# Reading a Nanobody Interface on a Small Helical Protein

The target is a Complex 1 LYR protein domain-containing protein from Percomorphaceae, possibly one domain of a longer chain. LYR-motif proteins are best known for helping to assemble iron-sulfur proteins and respiratory complexes in mitochondria.

Target sequence: MAASTRSQVISLYKVMLKESSRFPSYNYRTYALRRVRDAFRANREVEDPKAVERLMDEGEQMLALIQRQV

The binder is a nanobody, a single antibody domain that recognizes its target mainly through three loops, the CDRs. Residues are numbered sequentially along each chain.

Starting design: QVQLVESGGGLVQTGGSLRLSCAASGRTDSIKVMGWFRQAPGKEREFVSSITWVYGRTFYANSVKGRFTISRDNAKNTVYLQMNSLKAEDTAVYYCAAATRYSGGYRYAEEYDYWGQGTQVTVSS

Backbone model:
Amino acid sequence: MAASTRSQVISLYKVMLKESSRFPSYNYRTYALRRVRDAFRANREVEDPKAVERLMDEGEQMLALIQRQV
Amino acid sequence: QVQLVESGGGLVQTGGSLRLSCAASGRTDSIKVMGWFRQAPGKEREFVSSITWVYGRTFYANSVKGRFTISRDNAKNTVYLQMNSLKAEDTAVYYCAAATRYSGGYRYAEEYDYWGQGTQVTVSS
């Protein structure tokens, strides 16, 4: 469904925020949260399906990096 | 502690359909991704499909794309695989798997921590 892809991007960013908040290091936590928030703001209006797919790929790569640090 | 139980396998004719289910129990709050793999006799286990639990992104092997659909019911902790237009080469034991970490490698079996016992799917001509 078209609503699910945009909703998927928003949900992915919410997951990234949740995982970033678990960093034990204050400096990494603050940096990771800022990076995720900035990416969300920069991309919240993207609707092109290929651009959305690229955002999902990039976000999942970042999520894997975040998860390895926590 | 996550237990996965597959159901819905069986014998079906070429062109037919089956729906597999995989119910998760135990520490299900730890599940991040669920997937389906299959193994035919004498072959290595291969990726079929996966779905991320929270945000619902789906992935498919090229060999099943357009014919199989993965879905989830978060309230029931269950993932489904709707298999349509079945072919003889789809004959295999189908395994449900769950990953508890986000890795980005959701098509790779080594990224999955828990596995079901498997359910046999046989497609006859």
């Amino acid at each position: 469904m078209a609503a699910s892809t945009r909703s998927q991007v928003i949900s992915l960013y919410k997951v990234m925020l949740k995982e970033s908040s678990r960093f034990p290091s204050y400096n990494y936590r603050t940096y990771a949260l800022r990076r995720v928030r900035d990416a969300f703001r920069a991309n919240r209006e993207v609707e092109d399906p290929k651009a959305v797919e690229r955002l999902m790929d990039e976000g999942e790569q970042m999520l894997a990096l975040i998860q390895r640090q926590v | 502690q996550v237990q996965l139980v597959e159901s819905g396998g069986g014998l079906v004719q070429t062109g037919g359909s089956l729906r597999l289910s995989c119910a998760a129990s135990g520490r299900t709050d730890s599940i991040k991704v669920m997937g389906w793999f299959r193994q035919a006799p004498g072959k290595e286990r291969e990726f079929v499909s996966s779905i991320t639990w929270v945000y619902g992104r789906t992935f498919y092997a090229n060999s099943v794309k357009g014919r199989f659909t993965i879905s989830r019911d978060n309230a029931k902790n269950t993932v489904y695989l709707q298999m349509n237009s079945l072919k003889a080469e789809d004959t295999a034991v189908y395994y449900c798997a769950a990953a508890t970490r986000y890795s980005g490698g959701y098509r790779y079996a080594e990224e999955y921590d828990y596995w079901g016992q498997g359910t046999q799917v046989t497609v006859s001509s």

In the modelled complex, the nanobody lay across a mostly helical surface, using CDR2 and CDR3. In CDR2, binder V54 rested against target V15. Binder Y55 covered S11, L12, M56 and E60, and also hydrogen-bonded to E60. The backbone of G56 hydrogen-bonded to Q8, while R57 lay against M56 and E60 and formed salt bridges with D57 and E60. In CDR3, Y102 nestled among V15, L63 and Q67, and its backbone hydrogen-bonded to Q67.

Structures and binding changes alike were computed; none was checked by experiment. Each design below was compared with the template, the best design up to that point.

## 1. Y112F

This replacement, late in CDR3, removed a tyrosine's hydroxyl and kept its ring. The Y112F variant is predicted to leave the binder just as able to bind the target, so the template stayed as it was. Y112 had no lasting contact with the target, and neither did F112. The likely reason is simple: a hydroxyl that touches nothing on the target has little to lose there.

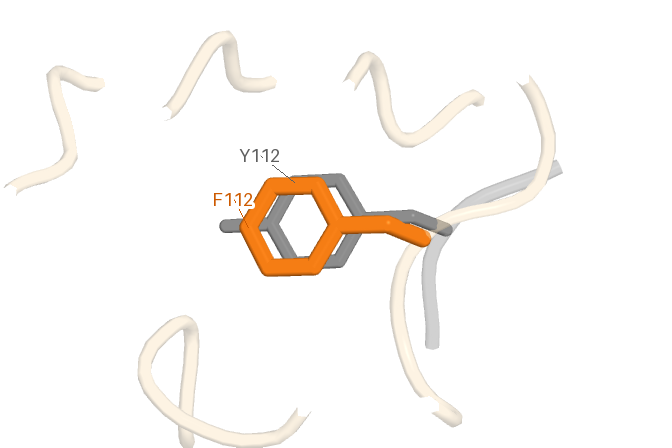
Close-up of Y112F, with the old side chain in gray and the new one in orange; target residues would be blue, but none is close enough to be drawn. Dashes in these pictures mark polar contacts in a single prediction; some don't hold up in repeat predictions, and the text doesn't count them.

## 2. V54G

Here a CDR2 valine became glycine, which has no side chain. The variant's predicted affinity sinks far below that of the template, which was kept. V54 had rested against target V15, one nonpolar side chain against another. For G54 the model gave no pose reliable enough to read contacts from. Losing that nonpolar contact probably contributed, and glycine's extra flexibility may have loosened the loop as well.

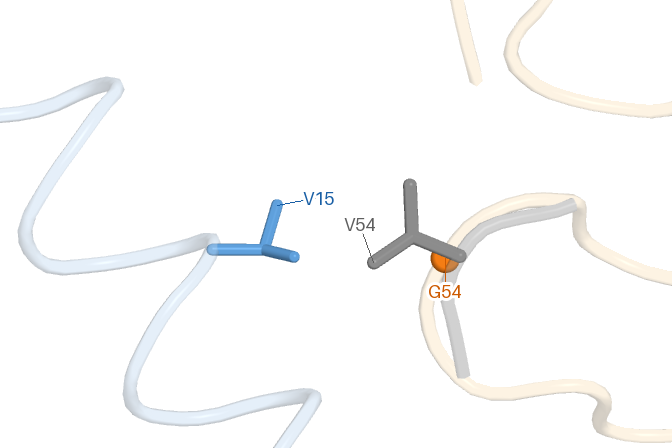
Close-up of V54G, the variant laid onto the earlier design's pose, with target residue V15.

## 3. V54A/G56N

This design shortened V54 to alanine and, two residues along, gave G56 an asparagine side chain. With both made, the interaction with the target is predicted to be preserved as in the template, which was not replaced. A54 kept only a light touch on S11 and V15. N56 still hydrogen-bonded to Q8 through its backbone, which a change of side chain need not disturb. A small nonpolar group at 54 may therefore be enough, though the paired replacement could be masking a cost.

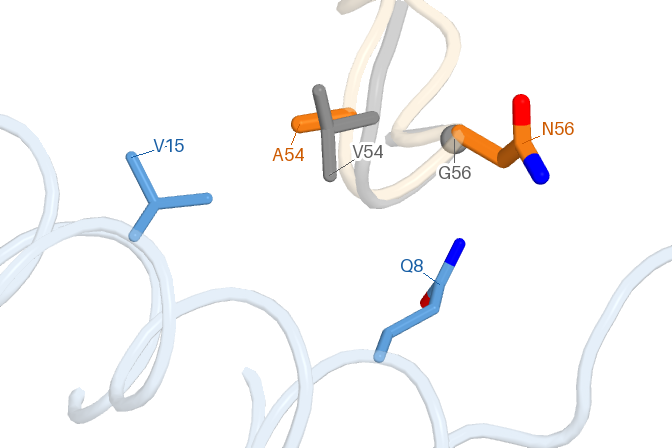
Close-up of V54A/G56N, with target residues Q8 and V15.

## 4. Y55L/G104K

Y55, the CDR2 tyrosine with the broadest contact, became leucine, and G104 in CDR3 became lysine. Binding with this pair is predicted to worsen greatly, and the template was retained. Y55 had covered S11, L12, M56 and E60 and hydrogen-bonded to E60; G104 had only grazed A64. No dependable pose emerged for either new residue. Leucine is nonpolar but cannot form the tyrosine's hydrogen bond, a plausible source of the loss, although the added lysine could share the blame.

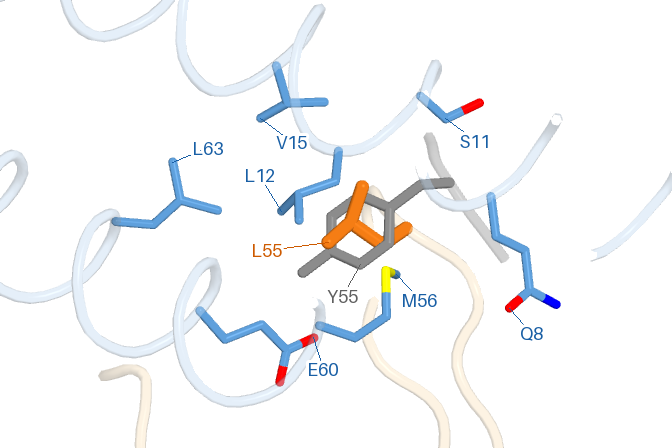
Close-up of Y55L, with target residues including S11, L12, M56 and E60.

## 5. R57D/R101Q

Two arginines were replaced, R57 in CDR2 by aspartate and R101 in CDR3 by glutamine. The predicted effect on the binder's hold on the target was much looser, and the template stood. R57 had paired with the acidic residues D57 and E60, whereas R101 had only brushed Q67. The model could not place the new side chains with any certainty. Aspartate puts a negative charge where the target is already negative, so repulsion is a likely cause; the part played by R101Q cannot be separated.

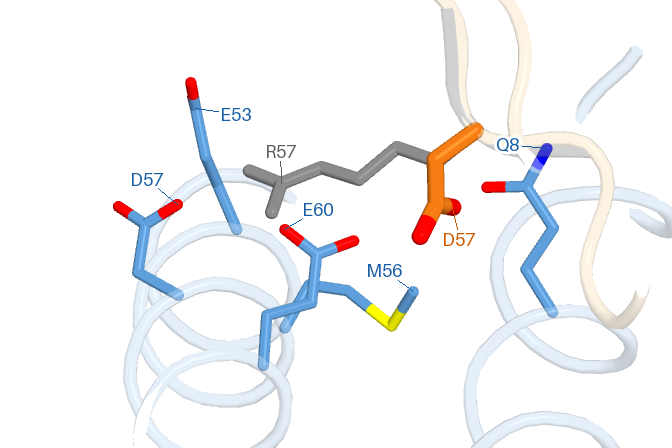
Close-up of R57D, the variant laid onto the earlier design's pose, with target residues including E53, D57 and E60.

## 6. S103T

This replacement added one methyl group to a CDR3 serine. Taken on its own, S103T is predicted to be binding-neutral, and the template did not change. Both S103 and T103 came only fleetingly near target A64. The two side chains are alike in polarity and close in size, so a position this lightly engaged would be expected to notice little.

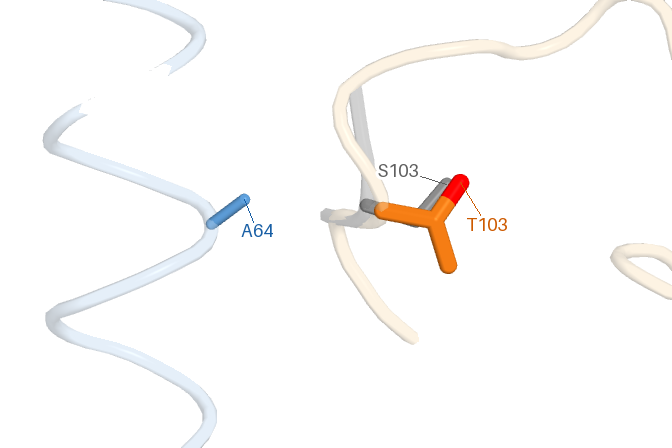
Close-up of S103T, with target residue A64.

## 7. Y55I/Y106R

Y55 changed again, this time to isoleucine, together with Y106R in CDR3. The variant is predicted to leave the binder about as able to bind the target, so the template was kept. The contacts, however, were redistributed. I55 lay against Q8, L12, E60 and L63, without the tyrosine's hydrogen bond. T52 gained a hydrogen bond to E60, and Y102 moved onto E60, giving up V15, L63 and its backbone bond to Q67. Y106 had only skimmed E60, and R106 made no stable contact. Gains and losses may have roughly cancelled, but the pair does not show what isoleucine would do alone.

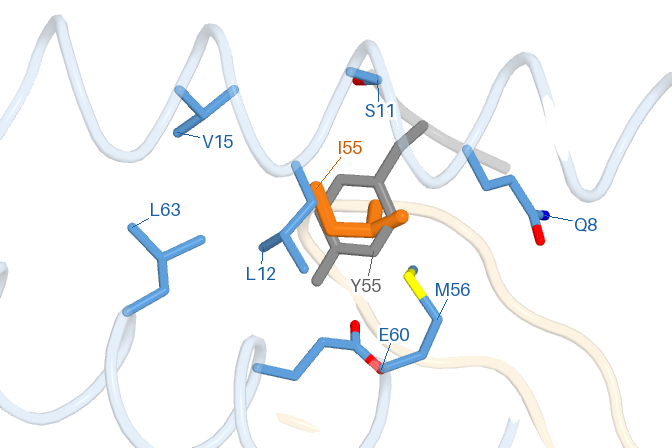
Close-up of Y55I, with target residues including Q8, L12, E60 and L63.

## 8. S103G/G104L

Neighboring CDR3 residues were altered, one losing its side chain and the other gaining a bulky nonpolar one. The variant's affinity is predicted to stay level with the template, which remained in place. G103 passed close to E60 and A64 without settling on either, and L104 reached a new partner, Q61. That extra contact may be worth little because leucine is nonpolar and glutamine is polar.

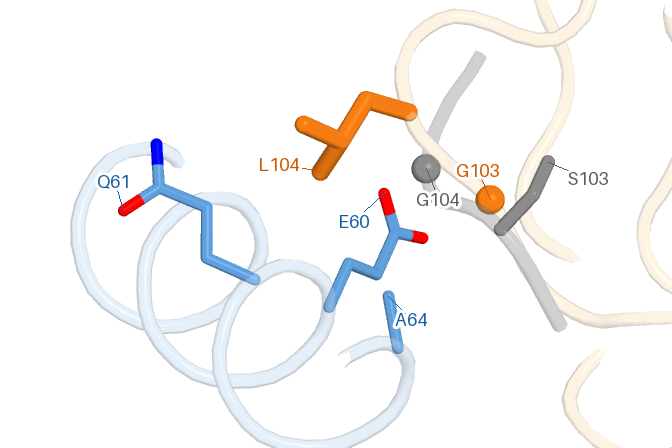
Close-up of S103G/G104L, with target residues E60, Q61 and A64.

## 9. R57L

R57 was replaced by leucine, with nothing else altered. Once this is made, the interaction with the target is predicted to be severely undermined, and the template was retained. The arginine's salt bridges with D57 and E60 need a positive charge, which leucine lacks. No trustworthy pose was found for L57. Since leucine is neutral, the result suggests that losing the positive charge is costly even when no negative charge takes its place.

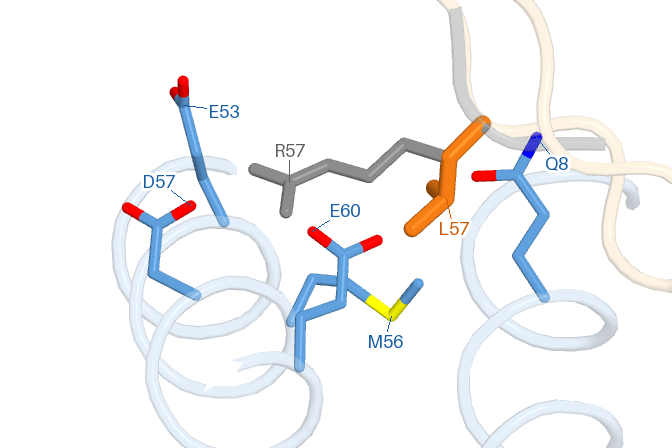
Close-up of R57L, the variant laid onto the earlier design's pose, with target residues including E53, D57 and E60.

## 10. Y55F

This was the most conservative replacement at position 55, removing only the hydroxyl. Binding with Y55F is predicted to worsen greatly, so the template was left alone. Tyrosine had combined broad contact with a hydrogen bond to E60; phenylalanine keeps the ring but cannot make that bond. The model offered no settled pose for F55. The hydroxyl therefore appears to matter, probably through E60.

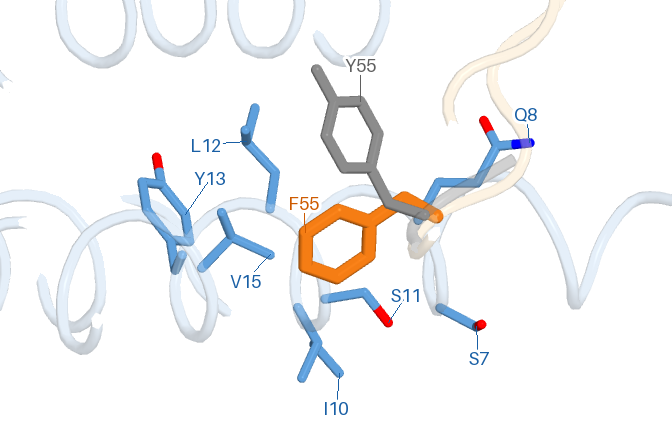
Close-up of Y55F, the variant laid onto the earlier design's pose, with target residues including Q8, S11, L12 and V15.

## 11. T52K

T52, at the edge of the CDR2 contact, became lysine. The predicted effect on the binder's hold on the target was neither tighter nor looser, and the template was unchanged. T52 had come only lightly near E60, while K52 formed a salt bridge with it. R57 and Y55 already engaged E60, so a further partner may have been partly redundant.

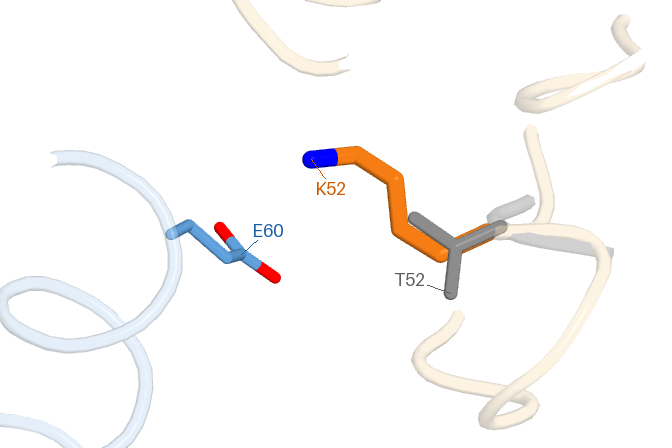
Close-up of T52K, with target residue E60.

## 12. W53I/E111A

W53 in CDR2 became isoleucine, and E111 in CDR3 became alanine. Taken together, these replacements are predicted to favor binding, and both were carried into a new template. None of the four side chains, old or new, held a stable contact with the target. The contacts therefore do not explain the gain, nor can it be assigned to either replacement.

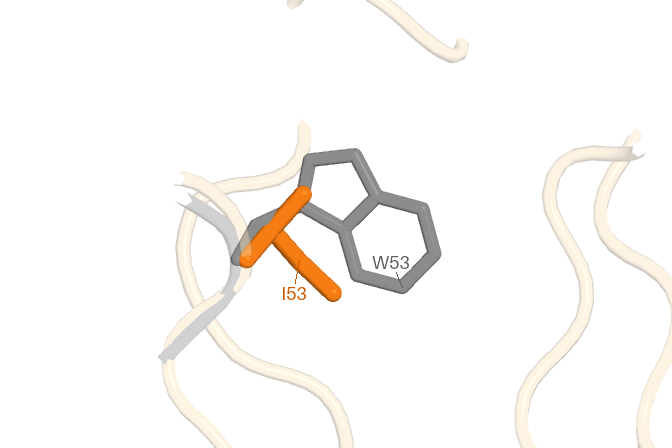
Close-up of W53I, with no target residue close enough to be drawn.

## 13. Y55T

On the new template, Y55 was replaced by threonine, which has a hydroxyl but no ring. The variant is predicted to leave the binder far less able to bind the target, and the template was kept. The tyrosine's contacts with S11, L12, M56 and E60 were at stake, and T55 gave no clear pose. A hydroxyl on a small side chain was apparently not enough, which suggests that tyrosine's size matters too.

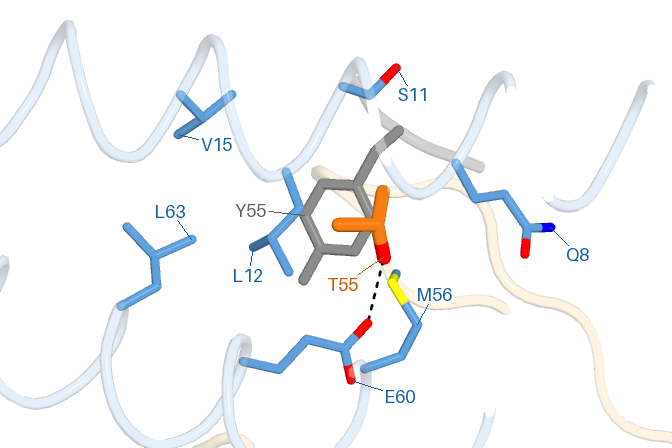
Close-up of Y55T, with target residues including S11, L12, M56 and E60.

## 14. R101K

This replacement exchanged one positively charged CDR3 side chain for another. The variant's affinity is predicted to stay level with the template, which was not replaced. In this template, R101 lay against Q67 and its side chain hydrogen-bonded to that residue's backbone. K101 kept the contact but not the hydrogen bond. The shared length and charge of the two side chains may explain why so little changed.

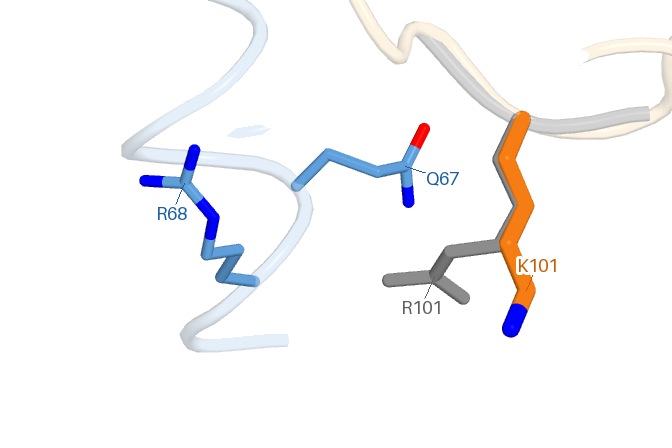
Close-up of R101K, with target residues Q67 and R68.

## 15. T52A

T52 was trimmed to alanine, losing its hydroxyl. Once this is made, the interaction with the target is predicted to be strengthened, and T52A joined W53I and E111A in the template. T52 had made only slight contact with E60, and A52 made no lasting contact at all. Little was there to lose, but the contacts do not show where the gain came from.

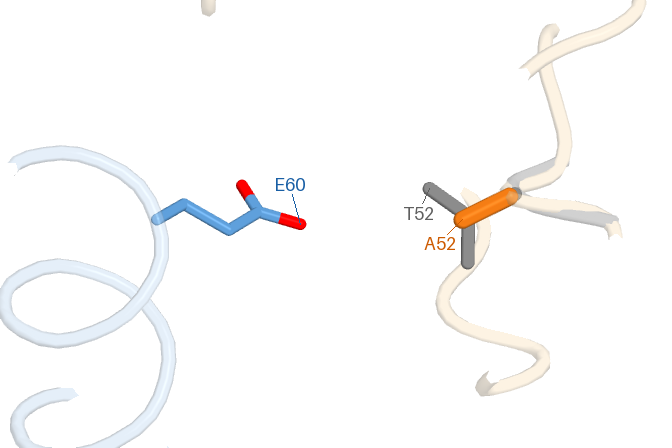
Close-up of T52A, with target residue E60.

## 16. Y108S

A large aromatic residue in CDR3 became a small polar one. Binding with Y108S is predicted to improve, and the replacement was added to the template. Neither Y108 nor S108 held a stable contact with the target, so the cause lies outside what the contacts reveal.

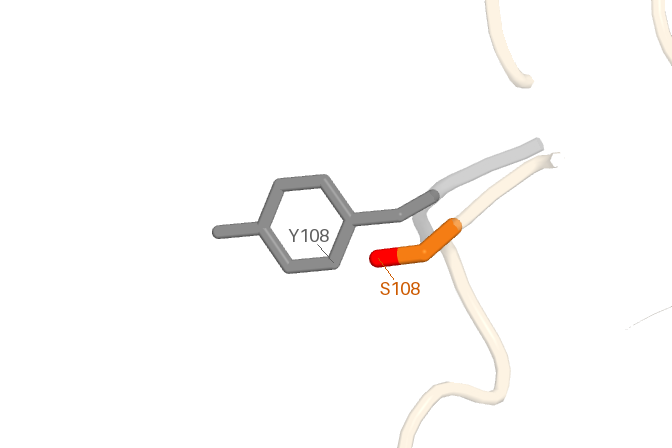
Close-up of Y108S, with no target residue close enough to be drawn.

## The final design

The best design overall carries T52A, W53I, Y108S and E111A, and its binding is predicted to be far better than that of the starting design.

Final design: QVQLVESGGGLVQTGGSLRLSCAASGRTDSIKVMGWFRQAPGKEREFVSSIAIVYGRTFYANSVKGRFTISRDNAKNTVYLQMNSLKAEDTAVYYCAAATRYSGGYRSAEAYDYWGQGTQVTVSS

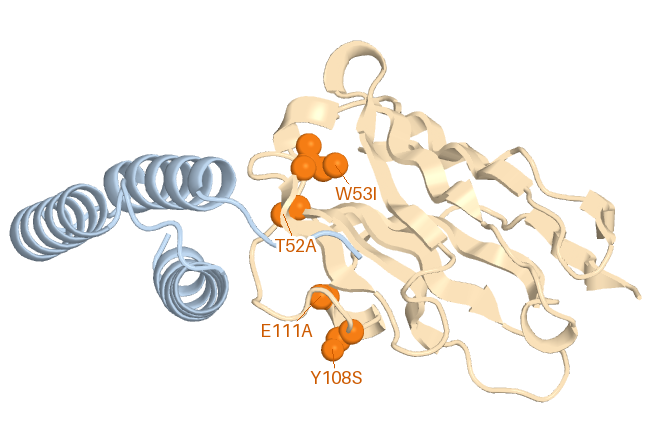
The whole final complex, with the target in pale blue, the binder in pale orange, and the side chains that differ from the start shown as orange spheres.

The original CDR2 contacts remain in its model. R57 also forms a salt bridge with E53 and a hydrogen bond to S4, R101 engages Q67, Y106 lies against E60, and framework residue K65 touches M1.

## What this target wants from a binder

The predictions favor a CDR2 loop that matches a surface part nonpolar and part acidic. Position 57 should carry a positive charge facing E53, D57 and E60; neutral leucine was predicted to be very costly, as was aspartate in a paired design. Position 55 is best served by tyrosine, which joins a broad ring to a hydroxyl near E60. Phenylalanine and threonine each kept only part of that and were predicted to fare much worse. Isoleucine held level only alongside Y106R and a rearranged interface, so it is an uncertain substitute.

Position 54 needs at least a small nonpolar side chain near V15. Glycine is best avoided, while alanine appeared tolerable, though only in a paired test. At 56, the backbone bond to Q8 survived the addition of a side chain.

In CDR3, Y102 supplies contact with V15, L63 and Q67 but was never replaced, so its importance is untested. Position 101 accepted either long, positively charged side chain beside Q67, and 103 tolerated small changes. At position 52, a new salt bridge to E60 brought no predicted gain, whereas alanine did: adding a contact is not always an improvement. Finally, residues without direct contact deserve attention, since changes at 108, and at 53 and 111 together, were predicted to help for reasons the contacts leave open.